# Designing a minibinder for a YolD-like protein

The target is a YolD-like protein from Dialister, and the sequence used here may be just one domain of it.

Target sequence: MPDRKRTAQFMPFNGLRGYAEQVTAAQIRRAARREITEDRARALNDALLELEKGDTVAITYFTGNDYACTHTTIVEVDPVYRRLRTEDGIIRFKDLWDVVCE

Starting binder, 63 residues long: MEKSKRERRREIWDLFAEIYLELKELREKAGEEDAEALKRIQRYLFIAMNFYYDRIIEPEEEQ

Predicted complex (target, then binder):
């Protein structure tokens, strides 16, 4: 029985490259996050509504520093806690950019 | 009796969450015809909840 949790850590990267860069990295993380337009947000909501447990998806999401794309399987769409649970871990709704069913 | 705007906004979110969980449970126990109607209701609720959170709760007003 697979463990549905803890594959992908929700902890951000710990490695900062230096003390001056620590301050800059926090500012860069805020600047690096894409602005979600109403159209993008609507597309995300539509995609989330269509997901079912077991769907194989490609998720583009903000990692804390940049965007990554992962291929995984949906465990649960949780609108109460605004989290997407996958076999590889949890991704917060606020970090989603795109979700595509494969 | 009188509550801050923040408390009222959070109470409304708690109500959304409660209704969502109640509808999920009701849908799981429903017969065929009722399950279809409840699924449609949950879809609208999901849209409203996300809109409310994005517009009312999430704004970066904090810091």
């Amino acid at each position: 029985m697979p463990d549905r949790k803890r594959t992908a850590q929700f902890m951000p990267f710990n490695g900062l490259r230096g003390y001056a860069e620590q301050v800059t990295a926090a500012q860069i993380r805020r600047a690096a996050r894409r602005e979600i337009t109403e159209d993008r947000a609507r597309a995300l909501n539509d995609a989330l509504l269509e997901l079912e447990k077991g769907d194989t998806v490609a998720i583009t999401y903000f990692t804390g520093n940049d965007y990554a794309c992962t291929h995984t399987t949906i465990v649960e769409v949780d609108p109460v806690y605004r989290r997407l649970r996958t076999e590889d871990g949890i991704i917060r709704f606020k970090d989603l950019w795109d979700v595509v069913c494969e | 009796m009188e509550k801050s705007k923040r408390e009222r906004r959070r109470e409304i979110w708690d109500l959304f969450a409660e209704i969502y969980l109640e509808l999920k449970e009701l849908r799981e126990k429903a017969g065929e015809e009722d399950a279809e109607a409840l699924k449609r209701i949950q879809r609208y609720l999901f849209i409203a909840m996300n809109f409310y959170y994005d517009r009312i709760i999430e704004p970066e007003e904090e810091q």

The site on the target draws on helices (Glu38, Ala41, Asn45, Leu49, Phe93), strands (Glu76, Val77, Arg82) and loops (Leu51, Glu52, Pro79, Val80), mixing nonpolar side chains with polar and charged ones. Every structure and outcome described here is computed, and none has been measured.

Each candidate carries mutations in the binder and is compared with the baseline, the best design up to that point. The starting binder is the first baseline. It cannot be placed reliably on the target, so its contacts are unknown.

## 1. Tyr20Val

Tyr20, in the binder's first helix and with no known partner, gives way to a small, branched valine. By the model's reckoning, this variant is a weaker binder than the baseline. Its placement is also uncertain. Valine offers less surface and suits a helix poorly, and either could contribute.

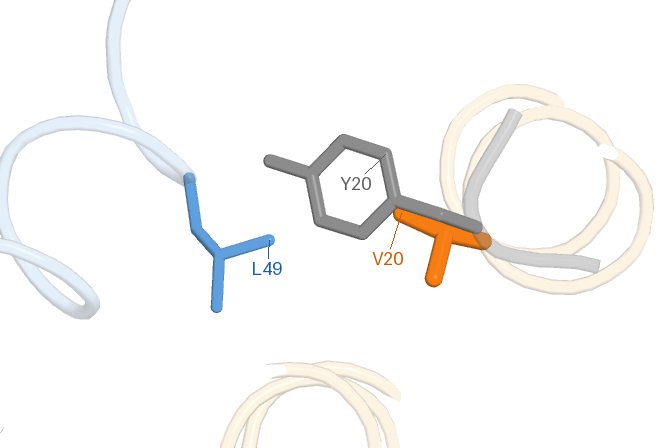
Tyr20Val with the target's Leu49, the old binder overlaid on the new pose, showing the old side chain in gray, the new in orange and target residues in blue. Throughout, dashed lines are the polar contacts of just the one model drawn; the text follows the consensus of the predictions, so the two can differ.

## 2. Asn50Arg and Tyr53Gln

These second-helix mutations add a positive charge and remove an aromatic ring, at positions whose contacts are unresolved. Relative to the baseline, the pair is predicted to weaken the association. No dependable pose emerges, and the effects of the two mutations cannot be separated.

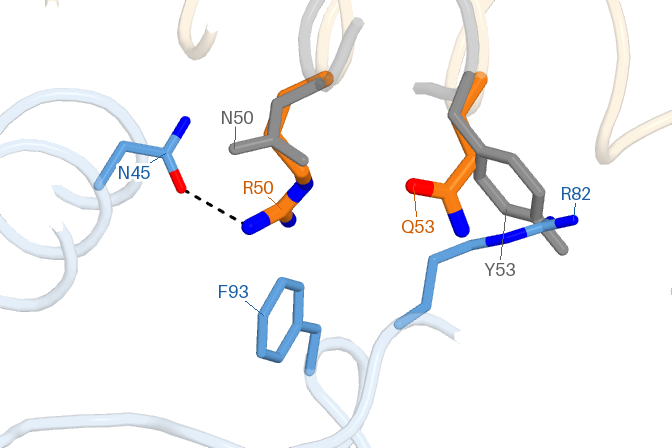
Asn50Arg and Tyr53Gln with the target's Asn45, Arg82 and Phe93.

## 3. Lys24Asn

Lys24, in the first helix, has no established contact and becomes a shorter, neutral asparagine. The computed binding call is essentially no change, and the baseline stays. With both designs poorly placed, this says little about what the lysine could offer in a settled interface.

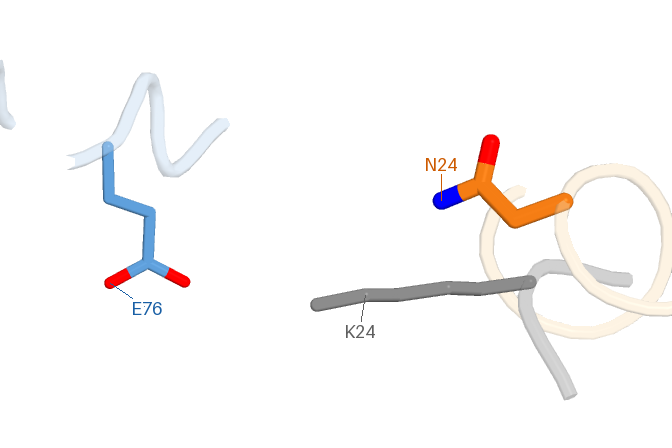
Lys24Asn with the target's Glu76.

## 4. Ala17Met and Tyr20Pro

Two first-helix residues with unknown partners change together, a small alanine to methionine and a tyrosine to proline. The binder's predicted affinity falls, and its position remains unclear. Proline lacks the backbone NH needed for helical hydrogen bonding, which makes it a plausible cause, though the methionine may share the blame.

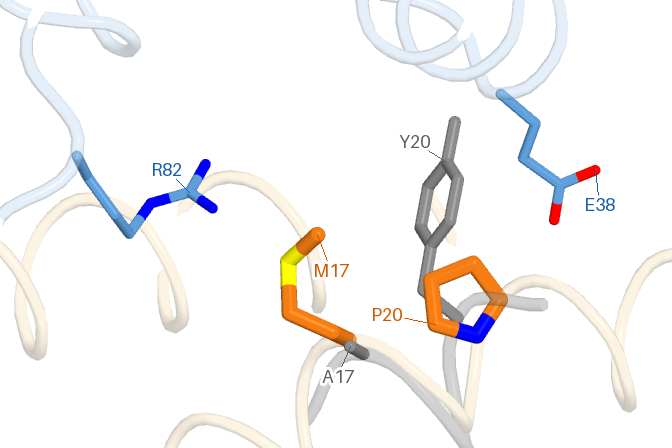
Tyr20Pro and Ala17Met with the target's Glu38 and Arg82, the old binder overlaid on the new pose.

## 5. Ala17Glu

Here Ala17, still without an assigned contact, is replaced alone by glutamate. Modelled binding is impaired. There is no trustworthy pose to inspect, but a larger, charged side chain would be costly if this part of the first helix must approach a nonpolar surface.

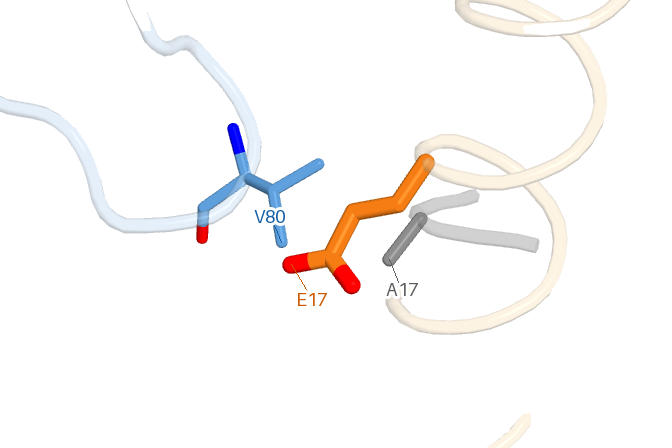
Ala17Glu with the target's Val80.

## 6. Met49Lys

Met49, in the second helix, has no identified partner, and lysine keeps a long, flexible chain while adding a charge. Checked in silico, the mutation looks like a downgrade. The complex is still unresolved, so we can only infer that a nonpolar side chain suits this position better.

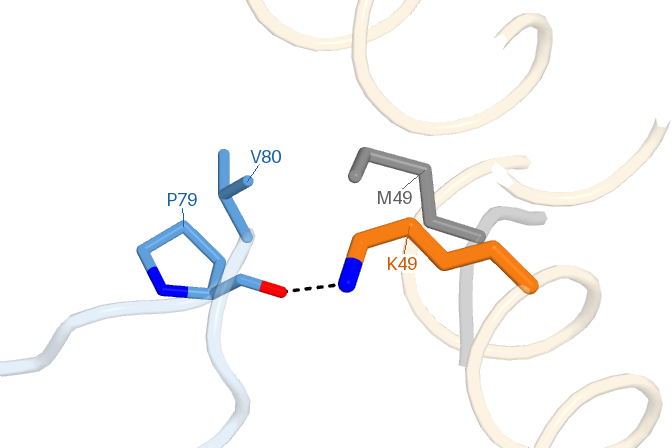
Met49Lys with the target's Pro79 and Val80.

## 7. Asn50Thr

Asn50, whose contacts are undefined, becomes threonine, another small polar residue. By the model's reckoning, the variant binds about as well as the baseline, which is retained. The placement stays ambiguous, and the exchange may simply be too mild to matter.

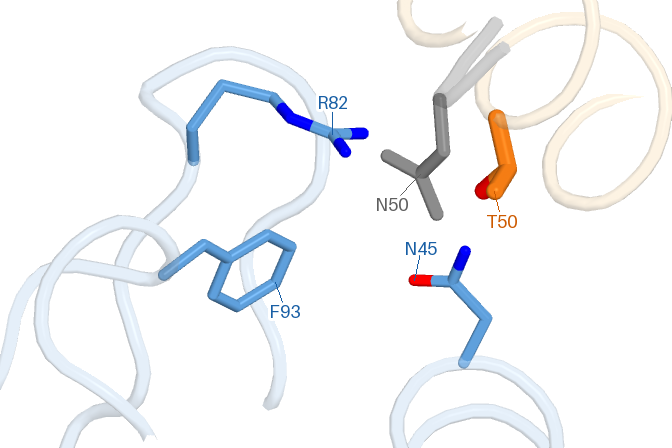
Asn50Thr with the target's Asn45, Arg82 and Phe93.

## 8. Phe46Tyr

This mutation adds a hydroxyl to the ring of Phe46, a second-helix residue with no known contact. Relative to the baseline, the computed association weakens. No reliable contacts appear. If the ring faces nonpolar groups, the hydroxyl might add unwanted bulk or be buried without a partner.

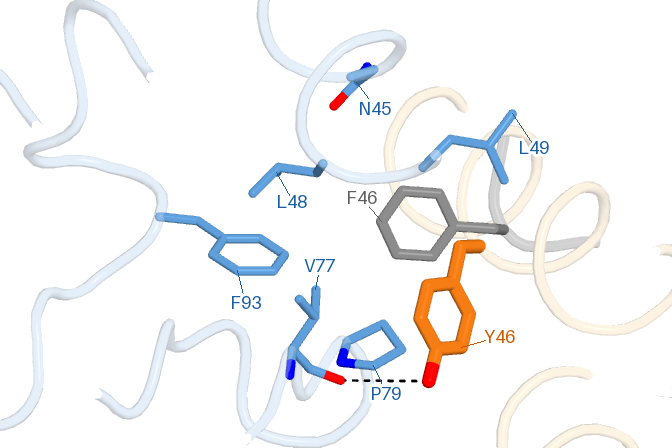
Phe46Tyr with target residues including Leu48, Leu49, Val77 and Pro79.

## 9. Tyr20Ile

Tyr20, its partners still undetermined, is replaced by isoleucine, one carbon larger than valine. The predicted binding call is a loss, again without a settled pose. Valine and isoleucine both branch next to the backbone and lack a ring, suggesting that nonpolar character alone is not enough here.

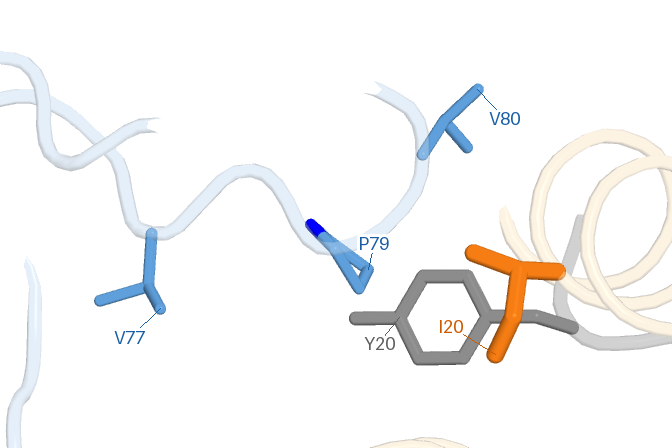
Tyr20Ile with the target's Val77, Pro79 and Val80.

## 10. Leu21Ile and Phe46Asp

Leu21 in the first helix becomes its isomer, and Phe46 in the second becomes a small acid; neither has a defined contact beforehand. Expected affinity for the target falls, and the pose remains doubtful. Trading a ring for a charge is the more drastic change, but this candidate does not isolate it.

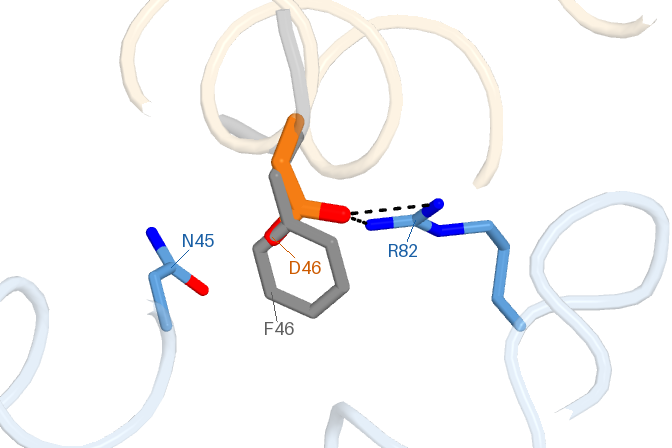
Phe46Asp with the target's Asn45 and Arg82, the old binder overlaid on the new pose.

## 11. Ala48Ile

Ala48, in the second helix and without a known partner, becomes a bulkier isoleucine. Predicted binding is greatly improved, and this candidate becomes the baseline.

The binder now has a well-defined pose, yet Ile48 makes no consistent contact with the target, so its own contacts do not explain the gain. One possibility is that it improves packing within the binder and steadies the helices that present the binding surface.

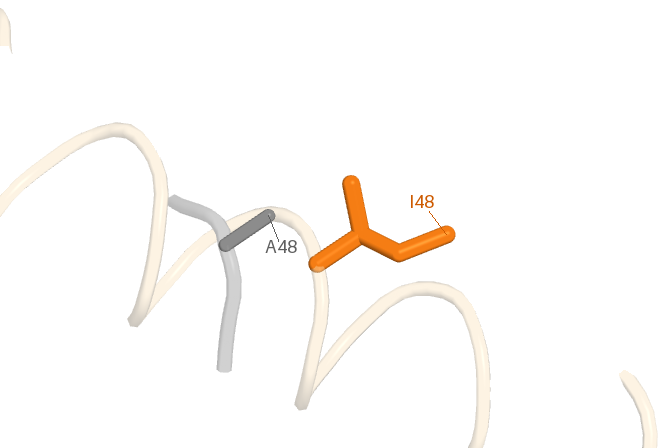
Ala48Ile, with no target residue near enough to be drawn.

## 12. Leu21Met

In the new baseline, the binder's Leu21 rests against the target's Val80, and methionine offers a longer, unbranched replacement. Checked in silico, this looks like a severe downgrade. The variant can no longer be placed reliably. Leucine's particular shape probably matters against Val80, since methionine is also nonpolar and similar in volume.

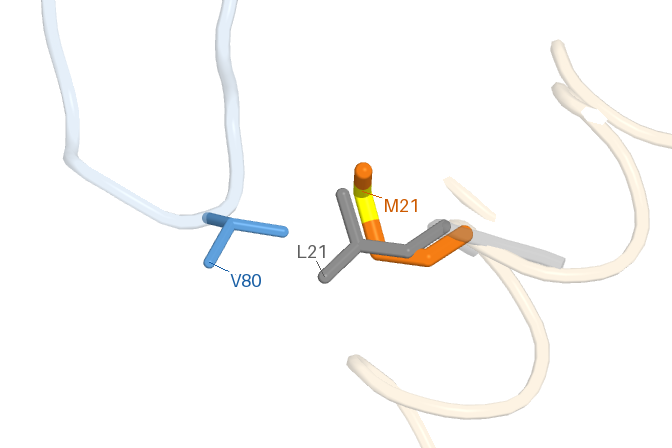
Leu21Met with the target's Val80, the variant overlaid on the earlier design's pose.

## 13. Arg43Lys and Asn50Leu

Both positions lie in the second helix. Arg43 leans on the target's Leu49 and forms a salt bridge with its Glu50, while the binder's Asn50 touches the target's Asn45 and hydrogen-bonds to its Arg82. By the model's reckoning, the double mutant is a stronger binder, and it becomes the baseline.

Lys43 only grazes the target's Leu49 and Glu50. The binder's Leu50 gives up the hydrogen bond but nestles against the target's Asn45, Leu49 and Phe93. The added nonpolar contact may outweigh the lost polar interactions, which would fit the lack of gain from threonine, although neither mutation can be credited alone.

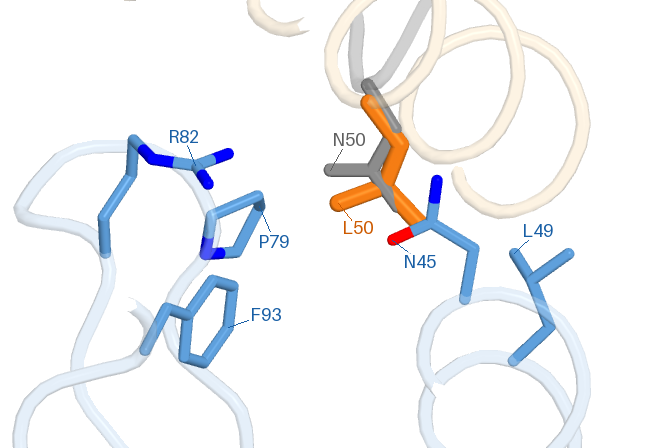
Asn50Leu with the target's Asn45, Leu49, Pro79, Arg82 and Phe93.

## 14. Tyr20Ile

Isoleucine is tried again at position 20, where the binder's tyrosine now lies against the target's Pro79 and Val80. Relative to the baseline, the modelled association weakens sharply, and the defined pose is lost. Aromatic rings often stack well on proline, and a broad, flat face covering this loop is probably what every replacement at this position has lacked.

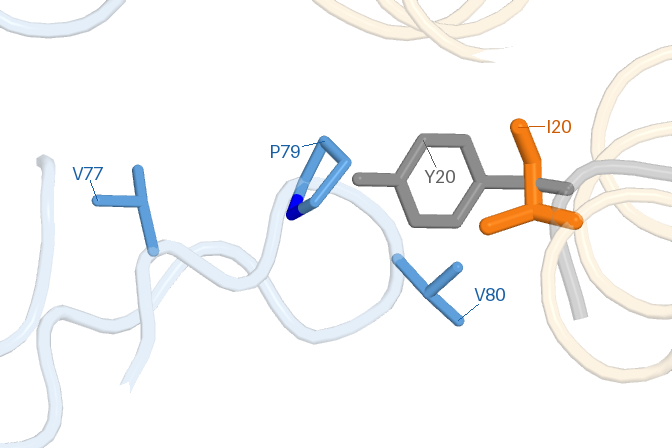
Tyr20Ile with the target's Val77, Pro79 and Val80, the variant overlaid on the earlier design's pose.

## 15. Phe46Met

The binder's Phe46 sits among the target's Leu48, Leu49, Val77 and Pro79, and methionine exchanges its rigid ring for a flexible chain. The computed binding call is a gain, so this mutation joins the baseline.

Met46 keeps all of those contacts except Leu48, and the binder's Lys43 gains a hydrogen bond to the backbone of the target's Leu51. A slimmer side chain may let the second helix settle more comfortably. A snug, nonpolar patch would also fit the earlier losses with tyrosine and with the aspartate-containing pair.

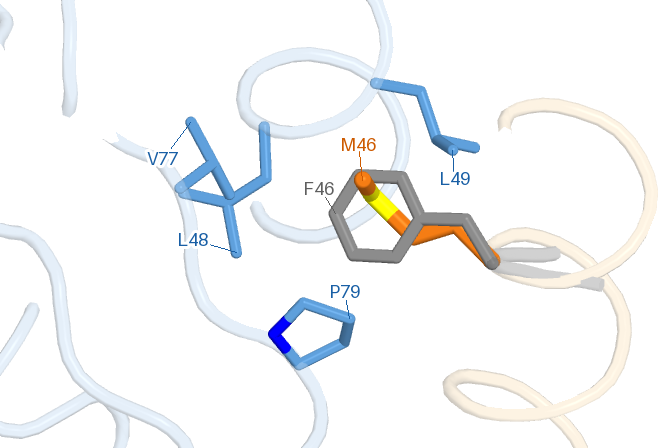
Phe46Met with the target's Leu48, Leu49, Val77 and Pro79.

## 16. Tyr53Trp

Tyr53, in the second helix, lies against the target's Arg82, and tryptophan enlarges that aromatic surface. The binder's predicted affinity falls steeply, so the baseline stands.

Trp53 still touches Arg82, but other contacts disappear. The binder's Lys43 loses its hydrogen bond to the target's Leu51 backbone, and the target's Asn45 loses both its contact with Leu50 and its hydrogen bond with Asp54 of the binder. The larger ring probably nudges the helix out of position.

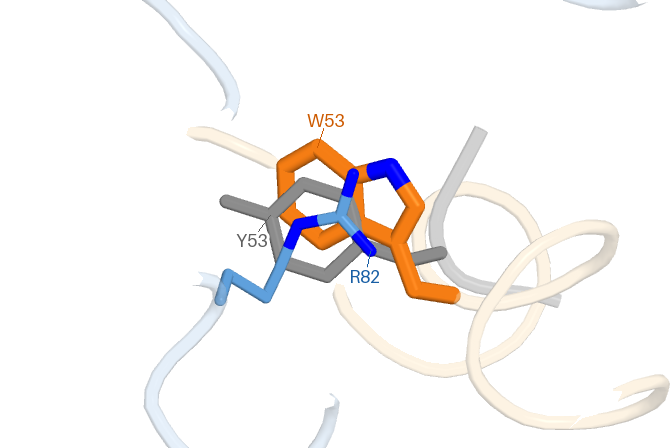
Tyr53Trp with the target's Arg82.

## The resulting design

The best design is candidate 15, carrying Arg43Lys, Phe46Met, Ala48Ile and Asn50Leu. It is predicted to bind far better than the starting binder, with a confidently modelled interface.

Final sequence: MEKSKRERRREIWDLFAEIYLELKELREKAGEEDAEALKRIQKYLMIIMLFYYDRIIEPEEEQ

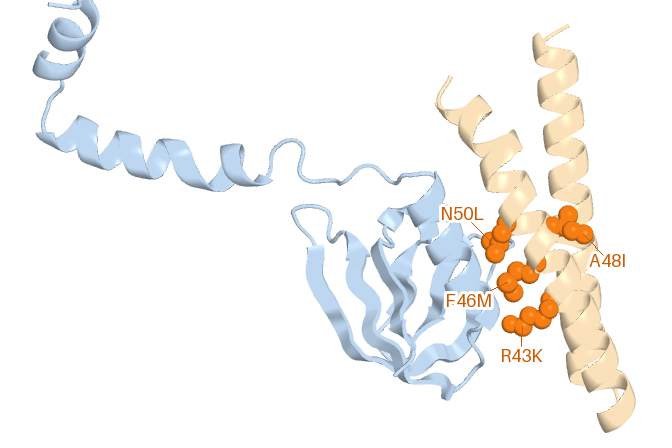
The whole final complex, with the target in pale blue, the binder in pale orange and side chains that differ from the start as orange spheres.

## What this target wants from a binder

The predictions favor a nonpolar center built from both binder helices. Ala17, Tyr20, Leu21 and Met49 gather around the target's Val80, with Tyr20 and Met49 also covering its Pro79. The preferred side chains are alanine at 17, an aromatic ring at 20, leucine at 21 and a nonpolar chain at 49. Nearby, a flexible Met46 meets the target's Leu49, Val77 and Pro79, while the binder's Ile47 and Leu50 also cover Leu49, and Leu50 reaches Asn45 and Phe93. Isoleucine is strongly favored over alanine at binder position 48, despite making no lasting target contact.

Polar contacts complete the modelled interface, though their individual worth is not established. The binder's Lys24, Lys39 and Asp54 form salt bridges with the target's Glu76, Glu52 and Arg82, respectively. Asp54 also hydrogen-bonds to the target's Asn45, and Lys43 to the backbone of its Leu49 and Leu51, while the binder's Tyr53 lies against Arg82.

The predictions argue against glutamate at 17, lysine at 49 and polar groups at 46, although that evidence comes from poorly placed designs. The clearest warnings are against losing the ring at 20, swapping leucine for methionine at 21, and enlarging tyrosine to tryptophan at 53.